Client: The target is a DUF1573 domain-containing protein from Cytophagales: MKKVLFTFLISLFALAVNAQDAAGPVITFAENTYEFGDIHQGDVVEHTFKFTNTGDAPLVVTNVTTTCGCTAPKWPKEPIAPGDEGQILVKFNSRGKRGVQNKPITVYSNAKSTTRISITTNVLVDNN

The starting design is a 63-residue minibinder: SMIKKILKKLIKITRKIAKEKYKNEEELKLAIMLLKQLEEILENFDSPLAYAAVAWTIHQILA

Predicted structure:
Amino acid sequence: MKKVLFTFLISLFALAVNAQDAAGPVITFAENTYEFGDIHQGDVVEHTFKFTNTGDAPLVVTNVTTTCGCTAPKWPKEPIAPGDEGQILVKFNSRGKRGVQNKPITVYSNAKSTTRISITTNVLVDNN
Amino acid sequence: SMIKKILKKLIKITRKIAKEKYKNEEELKLAIMLLKQLEEILENFDSPLAYAAVAWTIHQILA
């Protein structure tokens, strides 16, 4: 029992040693900021950020965080193979907002660096 | 499958090791978040890609 488990762990370690020569997963966004332009207060707008795993190991997105509940992200749960694309859908609800809004979005993954993307908009109030 | 069972066991062992290894609260939070996602991957996907992603990420945490 212990010898079989030990041999299996050595085999897993050998696979991991080969992965150590790899650059690892790299998340690369086609765009880091999206401008909605002028929108009207109360509008709900959405944008899809496309990214590619430009590394050589599987990419796992673990969490996507925002600064307020007005911005709601959705991200893939499945691993992203090297060379493959993924998407992060971001919704912004402008109710109770006015003027220029810049909303940062932080993307956590098993890649070395944490990535920040953002949306910007100008929220118009329609009483004039 | 035997691979999925082994990887689930390794995730549990890795979580215990991470709690002892990472003294910084933020580093531990990130490691725990990764491990939680690996469990989700194994519950929802049964593919060579899923297994490779789990194995690579476990190695990353333990290194």

Where do they meet?

Consultant: Along the binder's second and third helices. In helix 2, Leu30, Met33 and Leu34 cover target Thr62, Asn63, Tyr108 and Asn110, Gln37 hydrogen-bonds to the backbone of target Lys77, and Ile41 touches target Val60 and Pro79. Phe45 reaches in from the connecting loop. In helix 3, Leu49, Ala53 and Trp56 lie against target loops bearing Pro25, Pro58 and Pro79, while Thr57 and Gln60 hydrogen-bond to target Asn110. All structures and outcomes here are computed predictions, not measurements.

Client: Hypothetically, would the first trial's swaps, A52E and W56Y, make binding worse or better?

Consultant: Better, by prediction, so both enter the baseline. Glu52 rests against target Pro58, which alanine only grazed. Tyr56 keeps target Pro25 and Ala57 but gives up Ala19 and Gly24. A smaller aromatic ring seems sufficient, though neither swap can take sole credit.

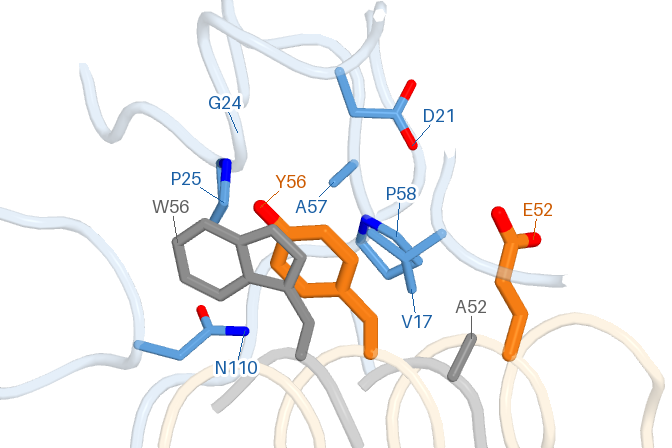
W56Y and A52E near target Pro25, Ala57 and Pro58, with old side chains gray, new ones orange and target residues blue. These views use one predicted model apiece and draw its polar contacts as dashes; some don't hold up in repeat predictions, and the text doesn't count them.

Client: If we swap in Q37N and F45S, does the binder hold on any differently?

Consultant: Yes, its predicted hold weakens. Asn37, one carbon shorter than glutamine, loses target Val60 and the hydrogen bond to Lys77. Ser45 drops the ring's contacts with target Lys77 and Glu78. Lost reach at either position may be responsible.

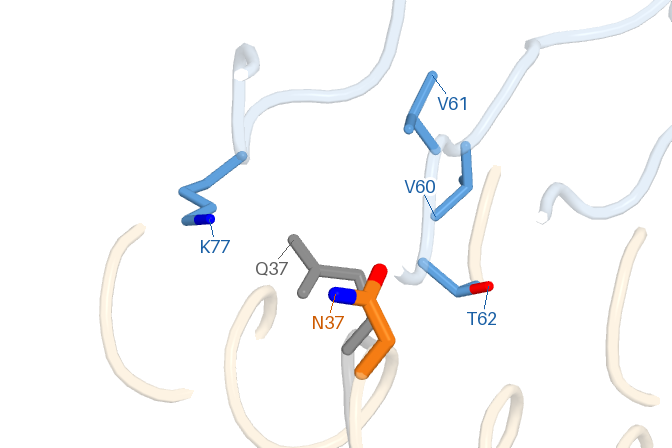
Q37N beside target Val60, Thr62 and Lys77.

Client: Is binding better after F45K, E52R, Y56G and I58L, or not?

Consultant: Not. It's predicted to be far worse, with no reliable placement on the target. Glycine removes the ring beside target Pro25 and tends to loosen helices, and Arg52 reverses a charge, but four simultaneous swaps leave the cause open.

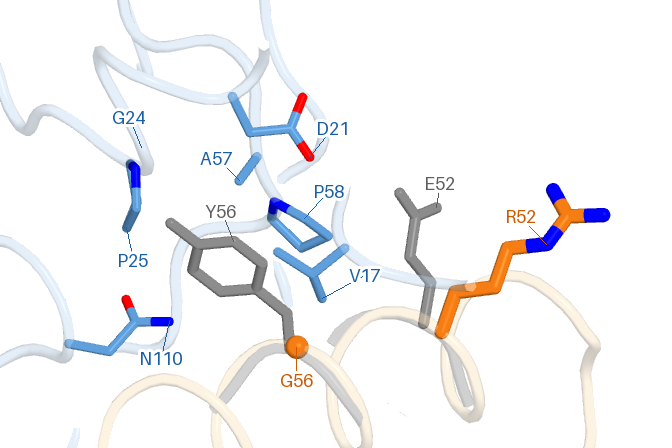
E52R and Y56G laid onto the baseline pose, near target Pro25, Ala57 and Pro58.

Client: Is F45K alone going to bind the target worse?

Consultant: Yes, worse in the model. Lys45 keeps target Glu78 but loses Lys77, and binder Met33 slips off target Thr62. Phenylalanine may lie along the target lysine's carbon chain more comfortably than another positive side chain can.

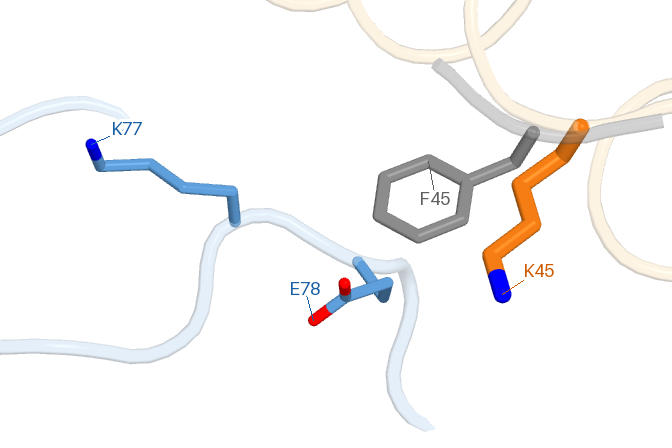
F45K beside target Lys77 and Glu78.

Client: Would Y56L make this binder worse or better?

Consultant: Far worse, as computed. Leu56 still touches target Ala57 but not Pro25, and binder Met33 again leaves target Thr62. Aromatic rings stack well on proline, so this single swap suggests that position 56 needs a flat face as well as hydrophobicity.

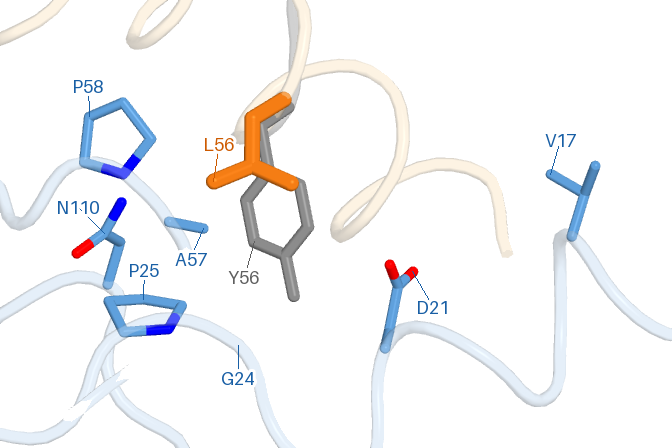
Y56L near target Pro25, Ala57 and Pro58.

Client: With F45S and H59E, does the hold change?

Consultant: Not really; it's predicted to be about the same, and the baseline stays. Ser45 loses target Lys77 and Glu78, while position 59, in helix 3, has no lasting contact before or after. The contacts don't explain why losing the ring is tolerated here.

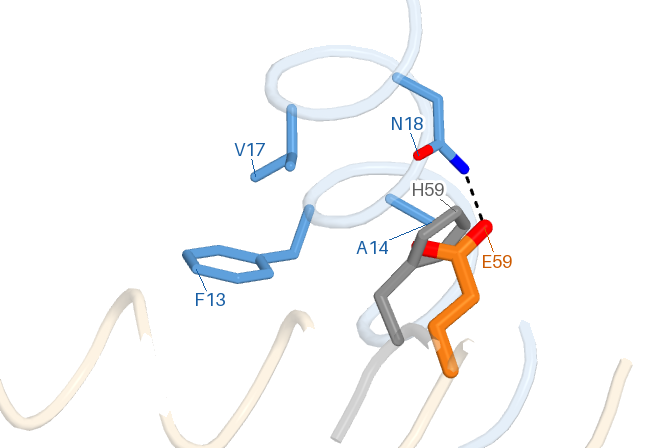
H59E near target Phe13, Ala14, Val17 and Asn18.

Client: Is binding better after L30K and Y56W?

Consultant: No, it's expected to be worse. Lys30 gives up leucine's contact with target Tyr108 and only brushes Lys112. Trp56 keeps target Pro25 and Ala57 and adds Gly24. Losing hydrophobic cover on the target's tyrosine is a plausible cost, though tryptophan may contribute.

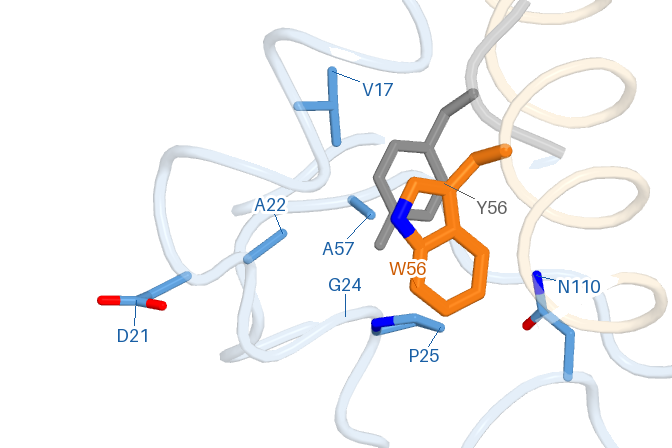
Y56W near target Gly24, Pro25 and Ala57.

Client: Is the variant with A53I and Q60N going to bind worse?

Consultant: Yes, far worse by prediction, and its position is uncertain. In the baseline, Ala53 fits against target Pro58 and Pro79, and Gln60 bonds to the backbone of target Asn110. Branched isoleucine may crowd the prolines, and asparagine may fall short of that bond.

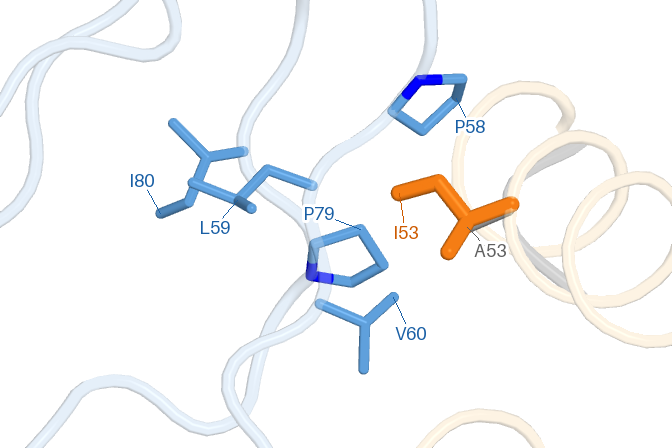
A53I laid onto the baseline pose, near target Pro58, Val60 and Pro79.

Client: Hypothetically, would L49F make binding worse or better?

Consultant: Better, the model says, and it joins the baseline. Phe49 keeps target Pro58, Pro79 and Ala81 and adds Ile80. Binder Tyr56 also gains target Pro58, and binder Gln60 another hydrogen bond to target Asn110, though binder Met33 loses target Thr62. The broad ring probably covers this nonpolar patch more fully than leucine.

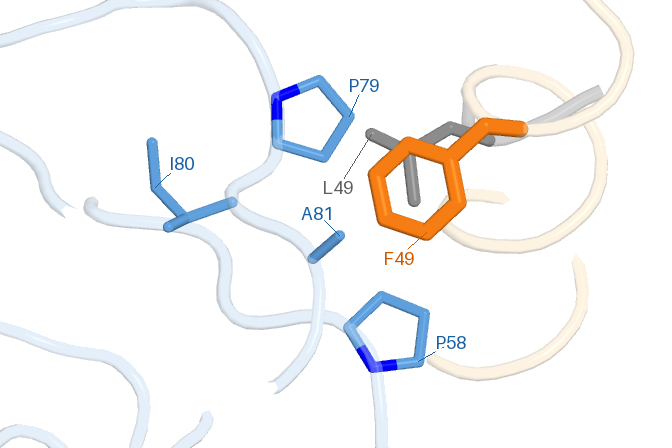
L49F beside target Pro58, Pro79, Ile80 and Ala81.

Client: If we swap in R15Y, L34K, Q37R and F45K, does it hold on differently?

Consultant: Yes, it's predicted to hold better, and all four enter the baseline. Arg37 preserves the backbone bond to target Lys77 and now also lies against that residue. Lys34 keeps target Thr62 and Asn110, and binder Met33 regains target Thr62, while binder Gln60 loses its extra bond. Tyr15, in helix 1, makes no lasting contact, and Lys45 touches only target Glu78. Since F45K alone was harmful earlier, the gain probably lies elsewhere, perhaps in arginine's reach.

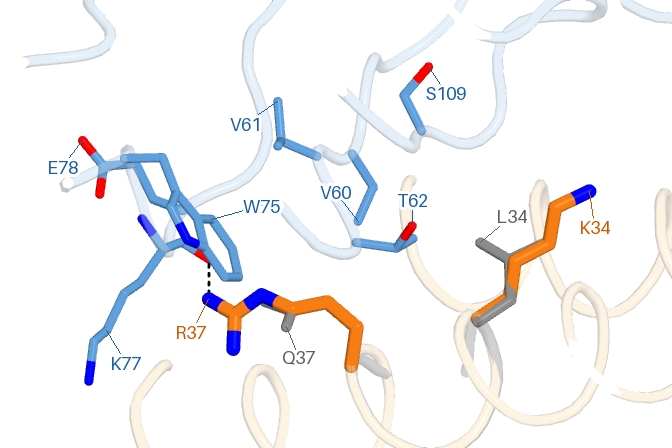
Q37R and L34K near target Val60, Thr62 and Lys77, with the old binder laid onto the new pose.

Client: Is binding better after I3R, K34Y, R37V and E52Y, or not?

Consultant: Not. The computed result is far worse. Val37 retains only target Thr62, losing Val60 and the Lys77 bond, and binder Leu30 leaves target Tyr108. Tyr34 gains a backbone bond to target Ser109, Tyr52 keeps target Pro58, and Arg3 in helix 1 stays out of the interface. The losses along helix 2 seem to outweigh the gains.

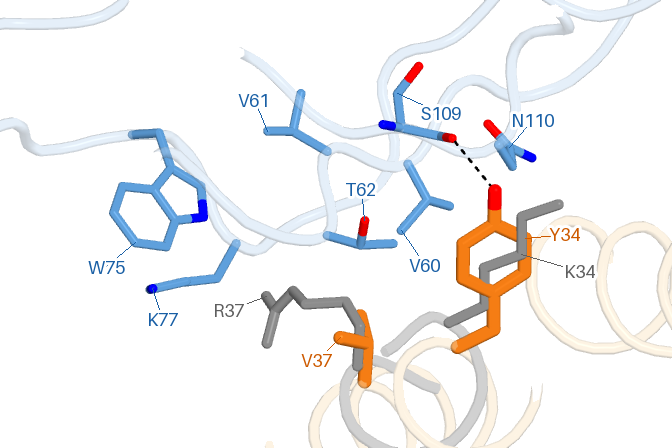
R37V and K34Y near target Thr62, Lys77, Ser109 and Asn110.

Client: Are F49Y, A53L, Y56I and H59Y going to make binding worse?

Consultant: Yes, far worse in prediction, with no dependable bound arrangement. All four alter the contact face of helix 3, where His59 by now touches target Phe13 and Gln20. Crowding at 53 and losing the ring at 56 would fit earlier trials, but neither is isolated.

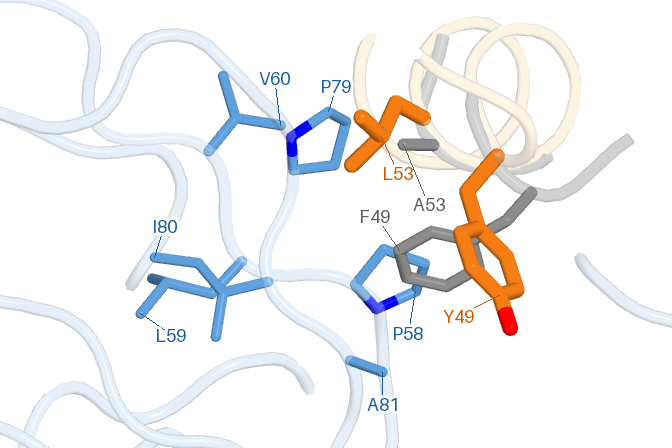
F49Y and A53L laid onto the baseline pose, near target Pro58, Pro79 and Ile80.

Client: Would K34T with F49E be worse or better?

Consultant: Far worse, as modelled, and the new contacts are too uncertain to read. Glu49 would put a charge where phenylalanine covered target Pro58, Pro79, Ile80 and Ala81, which offer no countercharge. Thr34, shorter and less suited to a helix than lysine, may add to the cost.

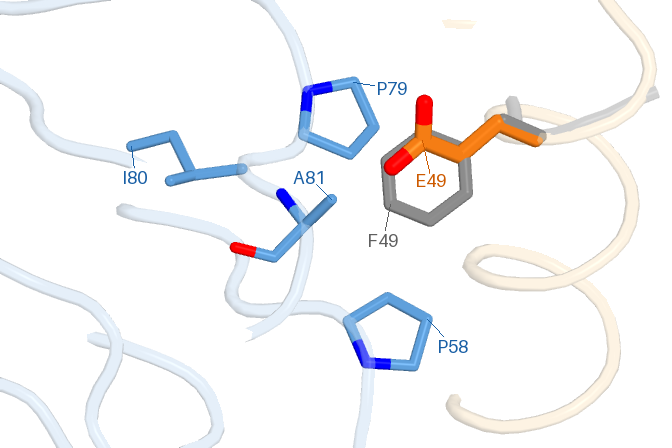
F49E laid onto the baseline pose, beside target Pro58, Pro79, Ile80 and Ala81.

Client: If we swap in R37L and Y56H, does the hold change?

Consultant: Yes, the predicted hold drops sharply, and no trustworthy pose emerges. Leucine's side chain cannot hydrogen-bond to target Lys77, and histidine offers target Pro25 a smaller, more polar ring. Either could matter.

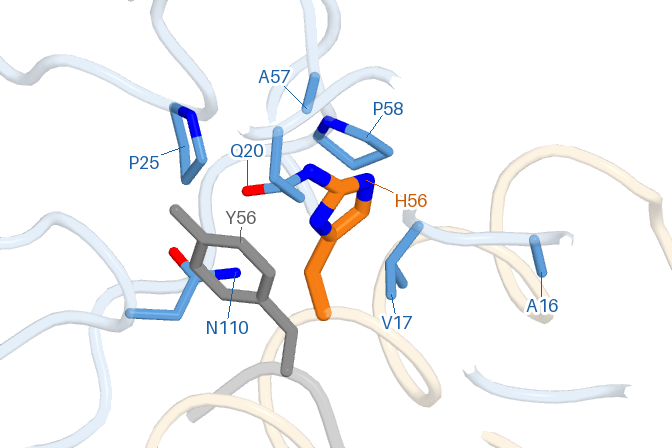
Y56H near target Pro25, Ala57 and Pro58.

Client: Is binding better after Q60Y, or not?

Consultant: Not. It's predicted to be far worse, and the binder cannot be placed with confidence. Gln60, near the end of helix 3, both touches target Asn110 and bonds to its backbone. A bulky, rigid tyrosine probably cannot reproduce that fit.

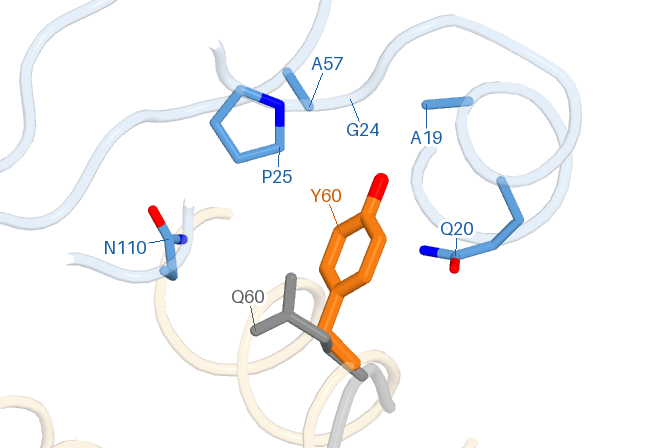
Q60Y laid onto the baseline pose, near target Gln20, Pro25 and Asn110.

Client: Is the variant with R37L and Y51I going to bind worse?

Consultant: Yes, far worse, as computed. Leu37 still touches target Val60, Thr62 and Lys77, but the backbone bond is gone, and binder Ile41 loses target Val60. Position 51, in helix 3, has no lasting contact either way. That points to the hydrogen bond, although Ile51 could disturb the binder's own fold.

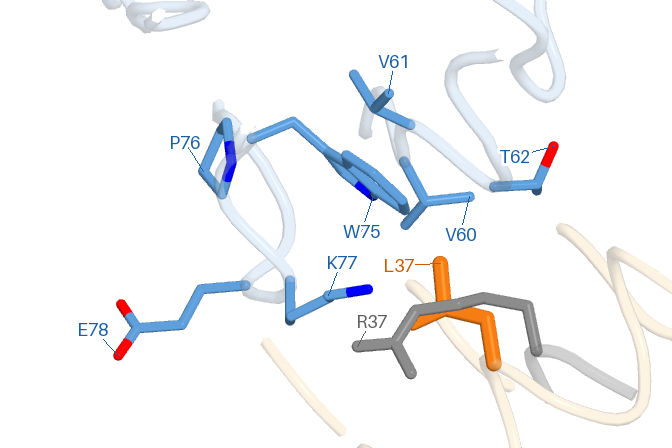
R37L beside target Val60, Thr62 and Lys77.

Client: Hypothetically, would M33S and Y56D make binding worse or better?

Consultant: Far worse, by prediction, with no clear docking position. Serine is probably too short to span target Thr62, Asn63 and Tyr108 as methionine did. Aspartate replaces the ring on target Pro25 and Ala57 with a small charged group, likely a poor match for that nonpolar surface.

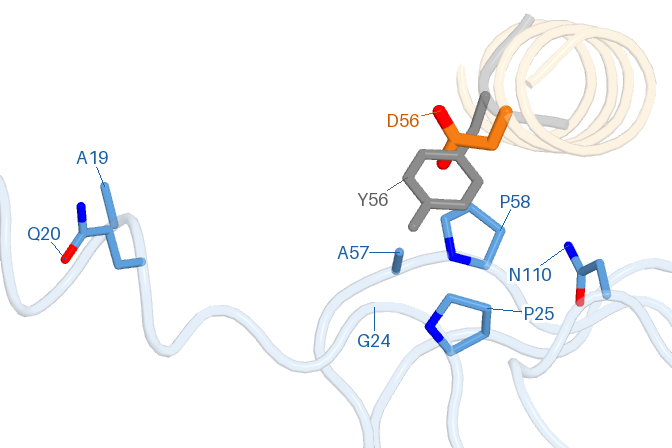
Y56D near target Pro25, Ala57 and Pro58.

Client: With F49K and H59E, does the binder hold on any differently?

Consultant: Yes, it's expected to lose much of its hold. Lys49 keeps none of the ring's contacts around target Pro79, and Glu59 loses target Phe13 and Gln20. Variants with either charge at 49 fare badly, suggesting a need for a nonpolar residue, though each carries a second swap.

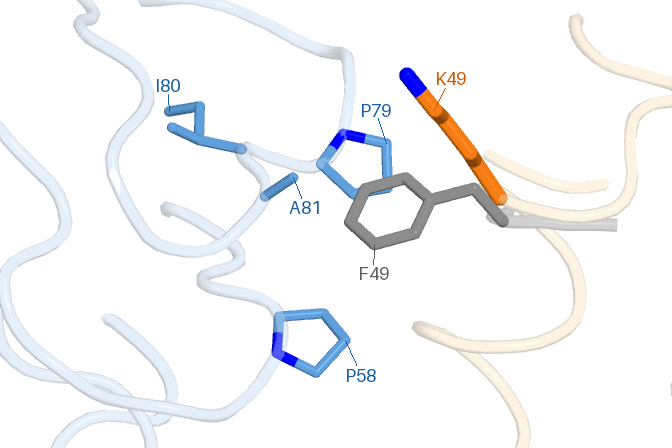
F49K beside target Pro58, Pro79, Ile80 and Ala81.

Client: Which design is best overall?

Consultant: The one carrying R15Y, L34K, Q37R, F45K, L49F, A52E and W56Y, predicted to bind far better than the start: SMIKKILKKLIKITYKIAKEKYKNEEELKLAIMKLKRLEEILENKDSPFAYEAVAYTIHQILA

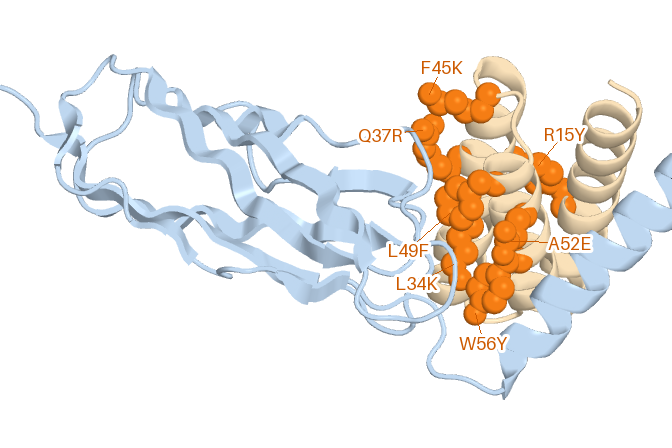
The final complex, with the target pale blue, the binder pale orange and side chains that differ from the start as orange spheres.

Client: What does this target want from a binder?

Consultant: The predictions favor aromatic rings against its proline-bearing loops, Phe49 and Tyr56 in the binder, and Gln60 bonding to the backbone of target Asn110. Single swaps support those three choices. Combined swaps suggest keeping Ala53 small and giving position 37 a long hydrogen-bond donor, arginine or glutamine, for the backbone of target Lys77. The best design also retains hydrophobic Leu30, Met33 and Ile41, and Thr57's bond to target Asn110, while binder position 45 appears more negotiable.

The predictions disfavor charge at binder position 49, bulk at 53 or 60, nonaromatic residues at 56, and short or purely hydrophobic side chains at 37.